The target was the MobA-like NTP transferase domain-containing protein from Methanobrevibacter.

Target sequence: MLSVSAVITAAGKNSRMRQDQEKRNLPLQNKLTLPFKSKTVIETTIDNVLNTKGIEECAIVLGHYSSEILPLIKDIDDERIKIVMNNPIDVGLSVSLLNGLNNINSDIALCVTADQPTVSSTTFNNILDSILNSSNPNKTISVLRRLDIGKLDTAKGLGMPFAASRCELIDYIKDKDDNLNPILREIFADGFEFYGVEENHPDELININYYSDYESLL

Starting minibinder sequence: SEEEMVAEVLALFEKLLTPEQFAGFKKFVEKHGPGMTADEVINLFLKYLRRLKRGESPAEIVATDDS

Predicted structure:
Amino acid sequence: MLSVSAVITAAGKNSRMRQDQEKRNLPLQNKLTLPFKSKTVIETTIDNVLNTKGIEECAIVLGHYSSEILPLIKDIDDERIKIVMNNPIDVGLSVSLLNGLNNINSDIALCVTADQPTVSSTTFNNILDSILNSSNPNKTISVLRRLDIGKLDTAKGLGMPFAASRCELIDYIKDKDDNLNPILREIFADGFEFYGVEENHPDELININYYSDYESLL
Amino acid sequence: SEEEMVAEVLALFEKLLTPEQFAGFKKFVEKHGPGMTADEVINLFLKYLRRLKRGESPAEIVATDDS
């Protein structure tokens, strides 16, 4: 039985949201702390991950906005949560993910960005089922599709959320300073099977980067 | 630096706790020895909060084995 843990990256600079808020004369607020359904963006994402079947640990990677995010999540009463602080703080998404991966102990990692609060636990379960039921989970990446459903013939449209072998992913990410997508393209080029999992709702495909993205989900 | 991150984290937690709770938290951290990283301090804080929510007092948390 392959073990599963999650990494939620929540360490970004919030630059696009801040610029859009300034343009609109709105209060400056980190996108992850914005109200979403009865909670915040980040709390909703964490709940959806923690309600996914079989998650043993959930590493939440923080950086620039830890002082604003910690007060929101401190009261979540789930012992699976582990906080990982980027040090140094000013690192890219791939390094944030690596820091989280090094702080969990599982065969499979579900890799999630905190700015996708619409991705349901059902969709996360489908992503995990795809890799767990594959012929070779160690050489498979199951991804929420941006383009095609099923076995992917191209490296286009890759990103979070996805599930992969934790150890394999660490090996590809370590000692690199790239954004995540070039690394995923390298993994594809090396012969890993990528499987595109269909969303259960179109809103699941939306990252919250600009205030307009957030508004579209209200 | 790690020392600066720990100081910032402790300052945040002081704002989130009563004075009695914070004094207890500092003793709780001290039980784990010097040189803790910001990660370790934060994760101890979450553990401490869960025990408070379960009805333990700061004194009880500091006095008991947390192994």
């Amino acid at each position: 039985m392959l073990s599963v843990s999650a990494v939620i990256t929540a360490a970004g600079k919030n630059s696009r949201m801040r610029q859009d808020q300034e343009k609109r004369n709105l209060p400056l607020q980190n996108k992850l702390t914005l109200p979403f359904k009865s909670k915040t963006v980040i709390e909703t994402t964490i709940d959806n991950v923690l309600n996914t079947k079989g998650i043993e640990e959930c590493a939440i990677v923080l950086g620039h906005y830890s002082s604003e995010i910690l007060p929101l999540i401190k009261d979540i009463d789930d012992e699976r949560i582990k906080i990982v602080m980027n040090n140094p703080i000013d690192v890219g998404l791939s390094v944030s993910l690596l820091n989280g991966l090094n702080n969990i102990n599982s065969d499979i990692a579900l890799c999630v960005t905190a700015d996708q609060p619409t991705v349901s636990s059902t969709t996360f379960n489908n992503i995990l089922d795809s890799i767990l039921n594959s012929s070779n989970p160690n050489k498979t990446i199951s991804v929420l599709r941006r383009l095609d459903i099923g076995k992917l013939d191209t490296a286009k449209g890759l990103g979070m959320p996805f599930a992969a072998s934790r150890c394999e992913l660490i090996d590809y990410i370590k000692d690199k300073d790239d954004n995540l997508n070039p690394i995923l393209r390298e993994i594809f080029a090396d012969g890993f099977e990528f499987y595109g999992v269909e969303e259960n709702h179109p809103d699941e495909l939306i990252n919250i980067n600009y205030y307009s993205d957030y508004e579209s989900l209200l | 630096s790690e020392e600066e991150m720990v100081a910032e984290v402790l300052a945040l937690f002081e704002k989130l706790l009563t004075p009695e709770q914070f004094a207890g938290f500092k003793k709780f951290v001290e039980k784990h020895g010097p040189g803790m990283t910001a990660d370790e301090v934060i994760n101890l804080f979450l553990k401490y909060l869960r025990r408070l929510k379960r009805g333990e007092s700061p004194a009880e948390i500091v006095a008991t084995d947390d192994s």

All structures and effects here were computed rather than measured, with each outcome resting on a score for the predicted interface.

## Step 1: position 50

The binder swap p.Arg50Met was inferior to the starting design by the score. Arg50, in helix 3, had hydrogen-bonded to the backbone of target Asp78 and rested against target Glu79. Methionine touched both residues but made no hydrogen bond, and probably suited this acidic loop less well for lacking a positive charge. The starting design remained the current lead.

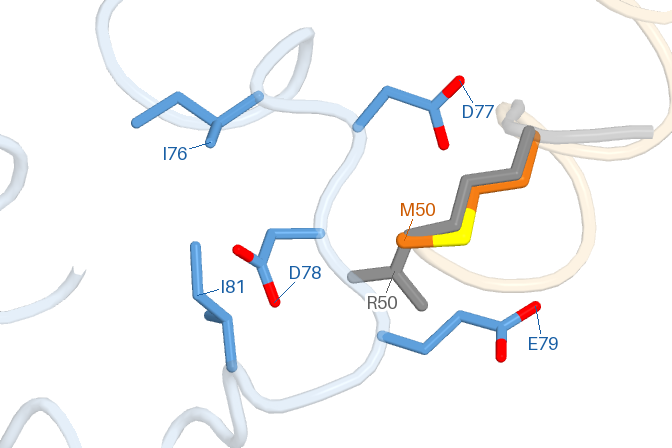
The p.Arg50Met swap, with the old side chain gray, the new one orange, and target residues including Asp78 and Glu79 blue. The close-ups each come from a single predicted structure, whose polar contacts are dashed; only those that persist from model to model count as bonds in the text.

## Step 2: position 54

With p.Arg54Pro, the score was essentially unchanged, and the swap was not kept. The salt bridge from binder Arg54 to target Glu79 disappeared, and proline found no lasting partner, while binder Asn43 picked up a contact with target Lys82. That salt bridge, late in helix 3, appeared dispensable in this setting.

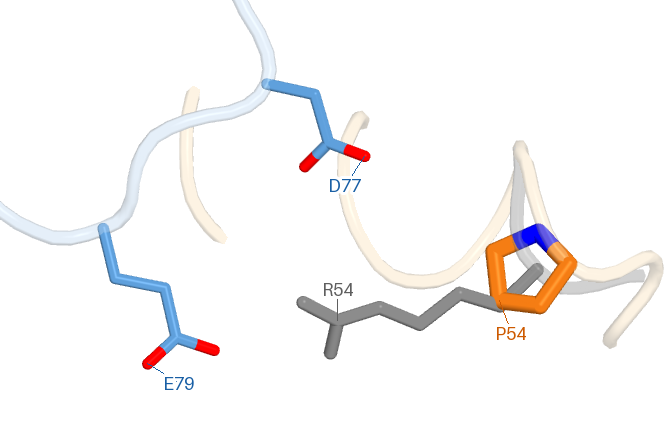
The p.Arg54Pro swap beside target Asp77 and Glu79.

## Step 3: position 39

The predicted effect of p.Asp39Leu was strongly negative. Binder Asp39, in helix 3, had lain against target Val84 and Met85 and hydrogen-bonded to the Met85 backbone. The leucine variant could not be placed reliably on the target and was dropped. A bulky hydrocarbon may have been a poor neighbour for the polar backbone of this strand.

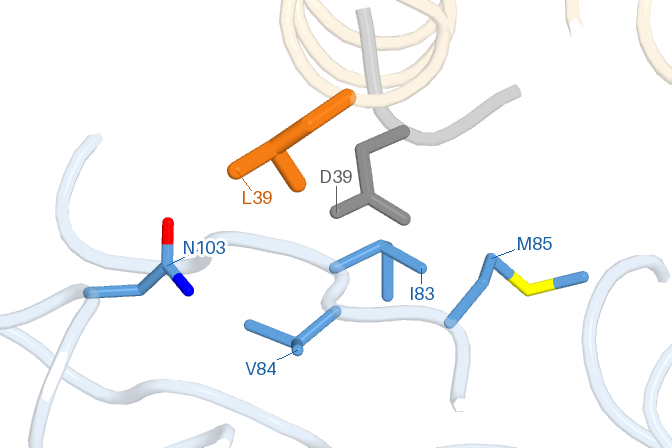
The p.Asp39Leu swap with target Ile83, Val84, Met85 and Asn103.

## Step 4: position 46

By the score, p.Leu46Asp was far inferior to the current lead, which stood. Binder Leu46, in helix 3, had nestled against target Lys74 and Ile83, whereas aspartate left the arrangement of the complex uncertain. The likely cost was putting a short, charged group where leucine had covered nonpolar surface.

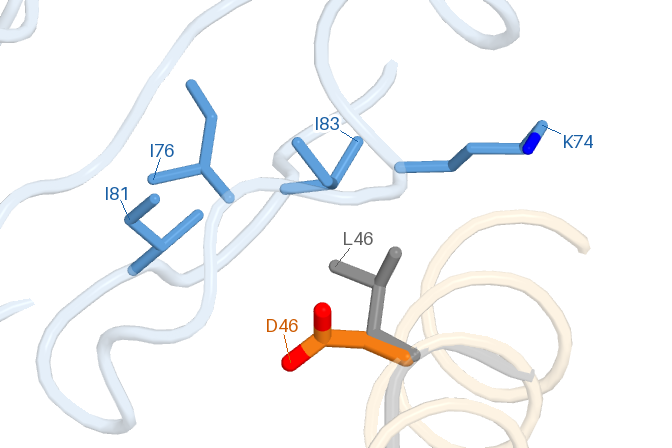
The p.Leu46Asp variant laid onto the earlier design's pose, with target Lys74, Ile76, Ile81 and Ile83.

## Step 5: position 16

The swap p.Leu16Asp had a positive predicted effect and gave a new current lead. In binder helix 1, Leu16 had touched target Pro71 and Lys74; aspartate kept only the lysine. Elsewhere, binder Asn43 gained a contact with target Lys82, and binder Leu12 lost one with target Ser67. A negative charge near target Lys74 may have outweighed the lost packing, although no salt bridge was seen.

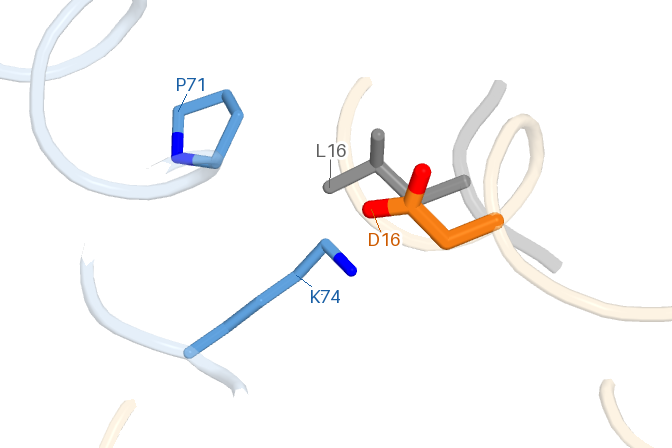
The p.Leu16Asp swap next to target Pro71 and Lys74.

## Step 6: positions 16 and 49

The pair p.Asp16Leu/p.Leu49Tyr was superior by the score, and both swaps were carried forward. The restored binder Leu16 again reached target Pro71 as well as Lys74, and binder Leu12 regained target Ser67. In helix 3, Tyr49 leaned on target Lys74 as leucine had.

This design differed from the start only by Tyr49, so its advantage over the start belonged to the tyrosine. An aromatic ring plausibly offered the long lysine side chain a broader surface. Asp16 was never tested alongside Tyr49.

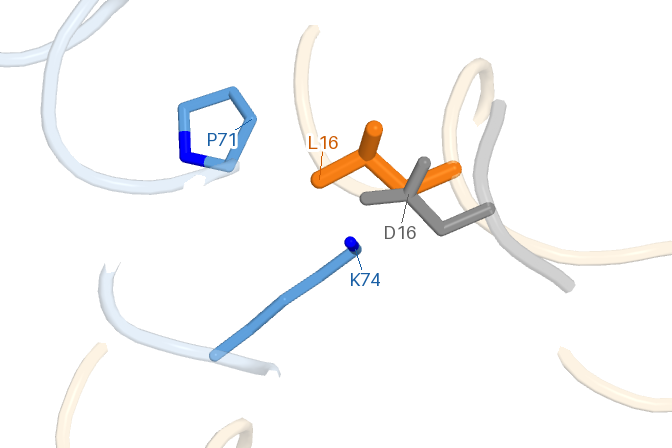
The p.Asp16Leu swap with target Pro71 and Lys74.

## Step 7: position 50

For p.Arg50Lys, the predicted effect was negative, so arginine stayed. Lysine preserved the positive charge and the hydrogen bond to the backbone of target Asp78, but lost the contact with target Glu79. Methionine had kept the packing without the bond, which suggested that this binder position benefited from arginine's ability to supply both.

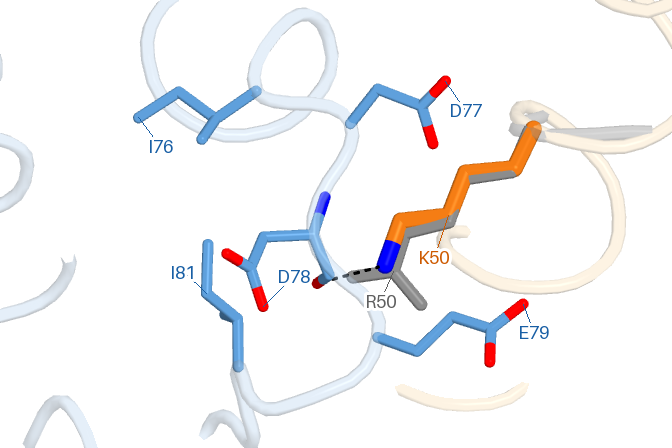
The p.Arg50Lys swap beside target Ile76, Asp77, Asp78, Glu79 and Ile81.

## Step 8: positions 16 and 53

The combination p.Leu16Lys/p.Lys53Ile proved far inferior by the score and was set aside. Binder Lys16 still met target Pro71 and Lys74, but binder Leu12 lost target Ser67. In helix 3, Lys53 had hydrogen-bonded to the backbone of target Asp75, while isoleucine only grazed target Asp77. Repulsion from target Lys74 and the loss of a polar contact were both plausible causes, and neither swap was tested alone.

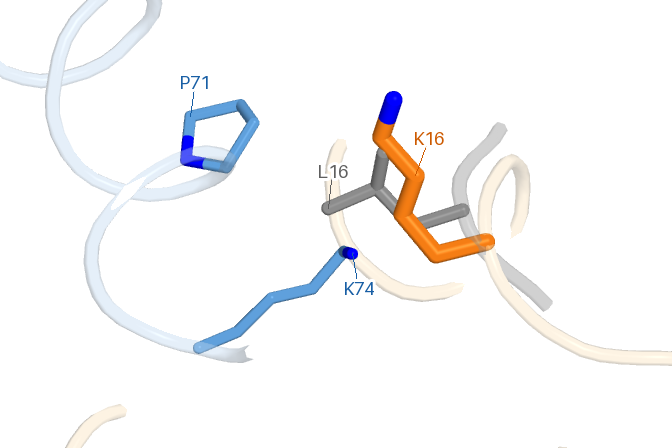
The p.Leu16Lys swap near target Pro71 and Lys74.

## Step 9: position 39

A large negative predicted effect followed p.Asp39Ile, leaving the current lead in place. In that lead, binder Asp39 sat against target Val84 and Met85. Isoleucine touched only Met85, and binder Met5 lost its own contact with that target residue. As with leucine, a bulky nonpolar side chain seemed to fit badly beside the strand.

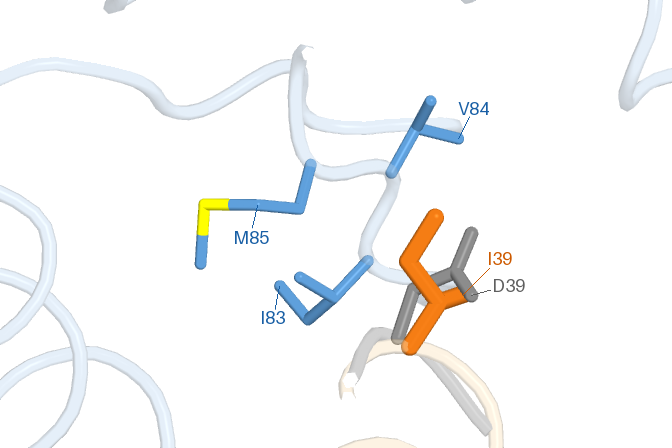
The p.Asp39Ile swap with target Ile83, Val84 and Met85.

## Step 10: position 39

The p.Asp39Ser variant was superior by the score and became the current lead. Binder Ser39 traded aspartate's packing against target Val84 and Met85 for a hydrogen bond to the Met85 backbone. Binder Tyr49 also gained a hydrogen bond to target Asp75. A small hydroxyl, able to donate or accept a hydrogen bond, probably matched the strand's backbone without crowding it.

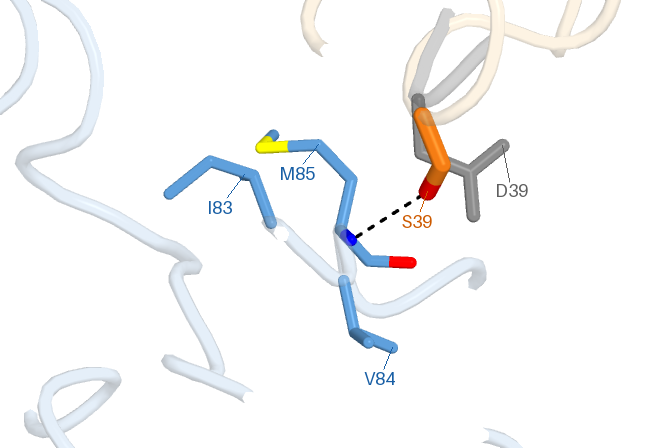
The p.Asp39Ser swap alongside target Ile83, Val84 and Met85.

## Step 11: positions 16 and 46

Together, p.Leu16Pro/p.Leu46Arg had a strongly negative predicted effect, and neither was kept. Binder Pro16 retained target Lys74 but lost Pro71. Binder Arg46 gave up target Ile83, lay against target Lys74 and Ile81, and hydrogen-bonded to the target backbone at Lys74, Ile76, Asp78 and Ile81.

Meanwhile, binder Tyr49 and Arg50 lost their hydrogen bonds to target Asp75 and Asp78, and binder Arg54 lost its salt bridge to target Glu79, though Arg50 now touched target Asp77. The new arginine may have displaced its neighbours, or proline may have distorted helix 1; their shares could not be separated.

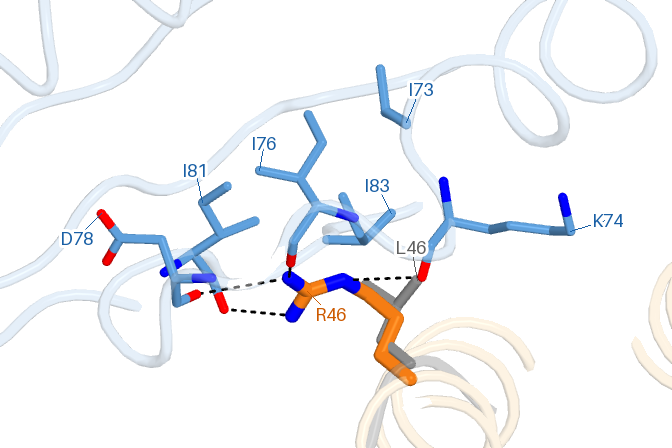
The p.Leu46Arg swap among target residues including Lys74, Ile76, Asp78, Ile81 and Ile83.

## Step 12: position 53

The predicted effect of p.Lys53Arg was about neutral, and the binder kept its lysine. Both side chains formed a salt bridge with target Asp75, although in the arginine variant binder Tyr49 lost its hydrogen bond to that aspartate. Either positively charged residue seemed adequate here.

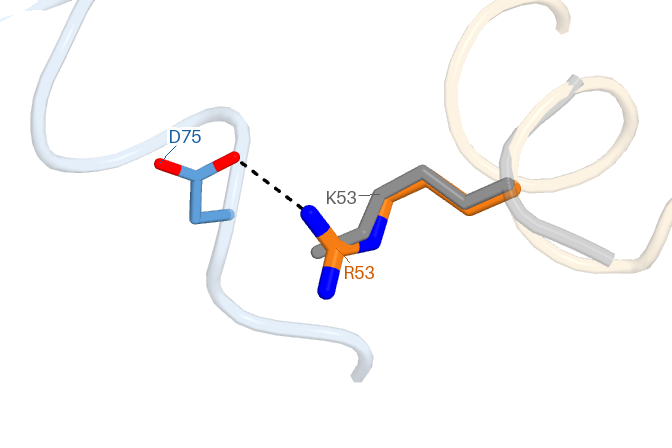
The p.Lys53Arg swap beside target Asp75.

## Step 13: position 39

Against the current lead, p.Ser39Leu was far inferior by the score and was discarded. It removed the binder hydroxyl that had bonded to the backbone of target Met85, and no dependable binding arrangement emerged. This echoed step 3 and again pointed to a preference for a small polar residue.

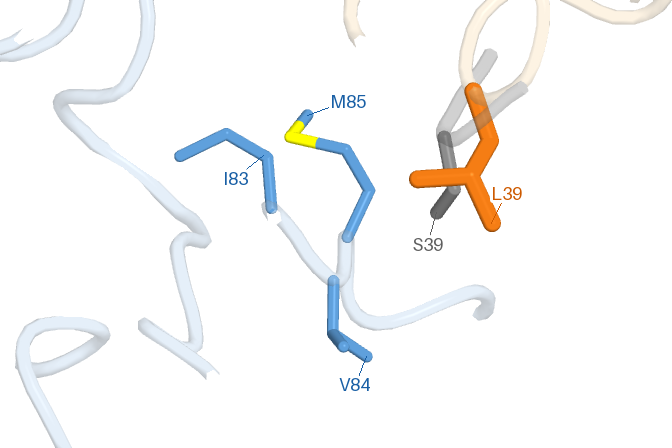
The p.Ser39Leu swap with target Ile83, Val84 and Met85.

## Step 14: position 2

The score hardly moved with p.Glu2Ala, and the current lead was retained. Binder Glu2, at the start of helix 1, had hydrogen-bonded to target Asn87, which alanine merely brushed. The bond apparently contributed little, perhaps because water could readily replace it at this target loop.

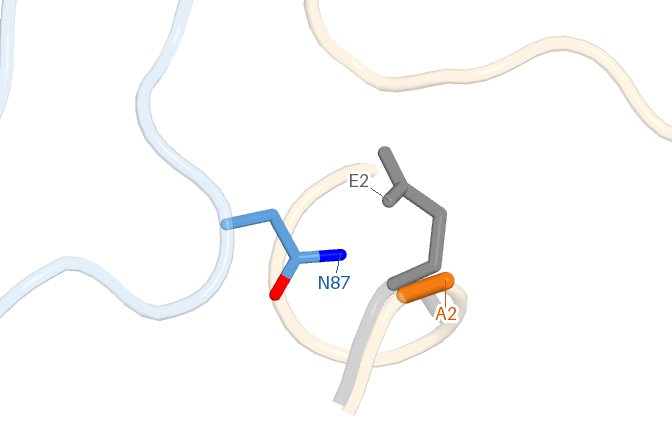
The p.Glu2Ala swap near target Asn87.

## Step 15: position 46

For p.Leu46Ala, the predicted effect was large and negative, so leucine stayed. Alanine held no consistent contact where binder Leu46 had met target Lys74 and Ile83. A new hydrogen bond from binder Lys53 to the backbone of target Asp75 did not compensate. Since alanine introduced no charge, the result suggested that nonpolar bulk itself mattered here.

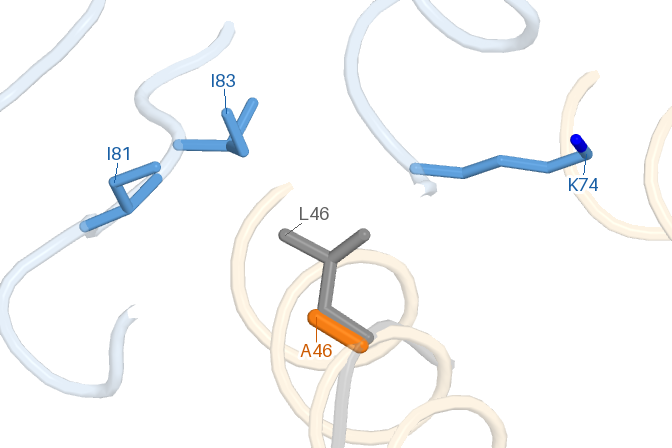
The p.Leu46Ala swap with target Lys74, Ile81 and Ile83.

## The resulting design

The best design was that of step 10, carrying p.Asp39Ser/p.Leu49Tyr. It was far superior to the start by the score, and its interface was predicted with confidence.

Final sequence: SEEEMVAEVLALFEKLLTPEQFAGFKKFVEKHGPGMTASEVINLFLKYYRRLKRGESPAEIVATDDS

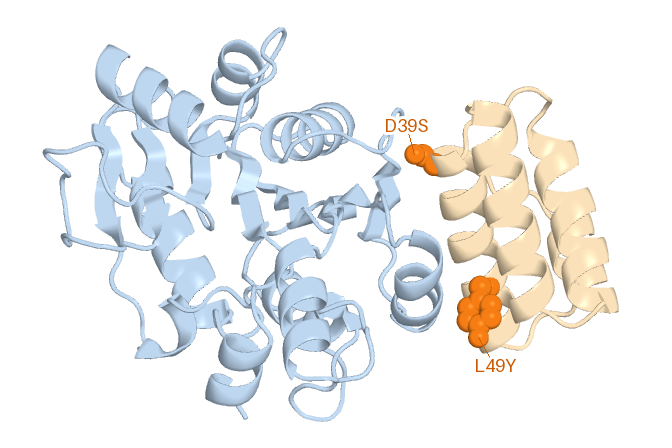
The whole final complex, with the target pale blue, the binder pale orange, and binder Ser39 and Tyr49 as orange spheres.

## What the predictions favored

The predictions favored an interface built mainly on binder helix 3. Position 39 did best with a small polar side chain, serine, bonded to the backbone of target Met85. Position 46 called for a sizeable nonpolar residue, leucine, against target Lys74 and Ile83. Tyrosine suited position 49, beside target Lys74 and Asp75, and arginine suited position 50, at target Asp78 and Glu79. At position 53, either lysine or arginine paired with target Asp75.

Binder Met5, Leu12, Ile42, Asn43 and Phe45 also lined the modelled interface but were never varied. Binder Glu2 and Arg54 each tolerated the one replacement tried, and position 16 accepted leucine or aspartate, with aspartate ahead in the only direct comparison.

The predictions argued against bulky hydrophobic residues at binder position 39, alanine or aspartate at 46, and methionine or lysine at 50. They also disfavored p.Leu16Lys/p.Lys53Ile and p.Leu16Pro/p.Leu46Arg, each judged only as a pair.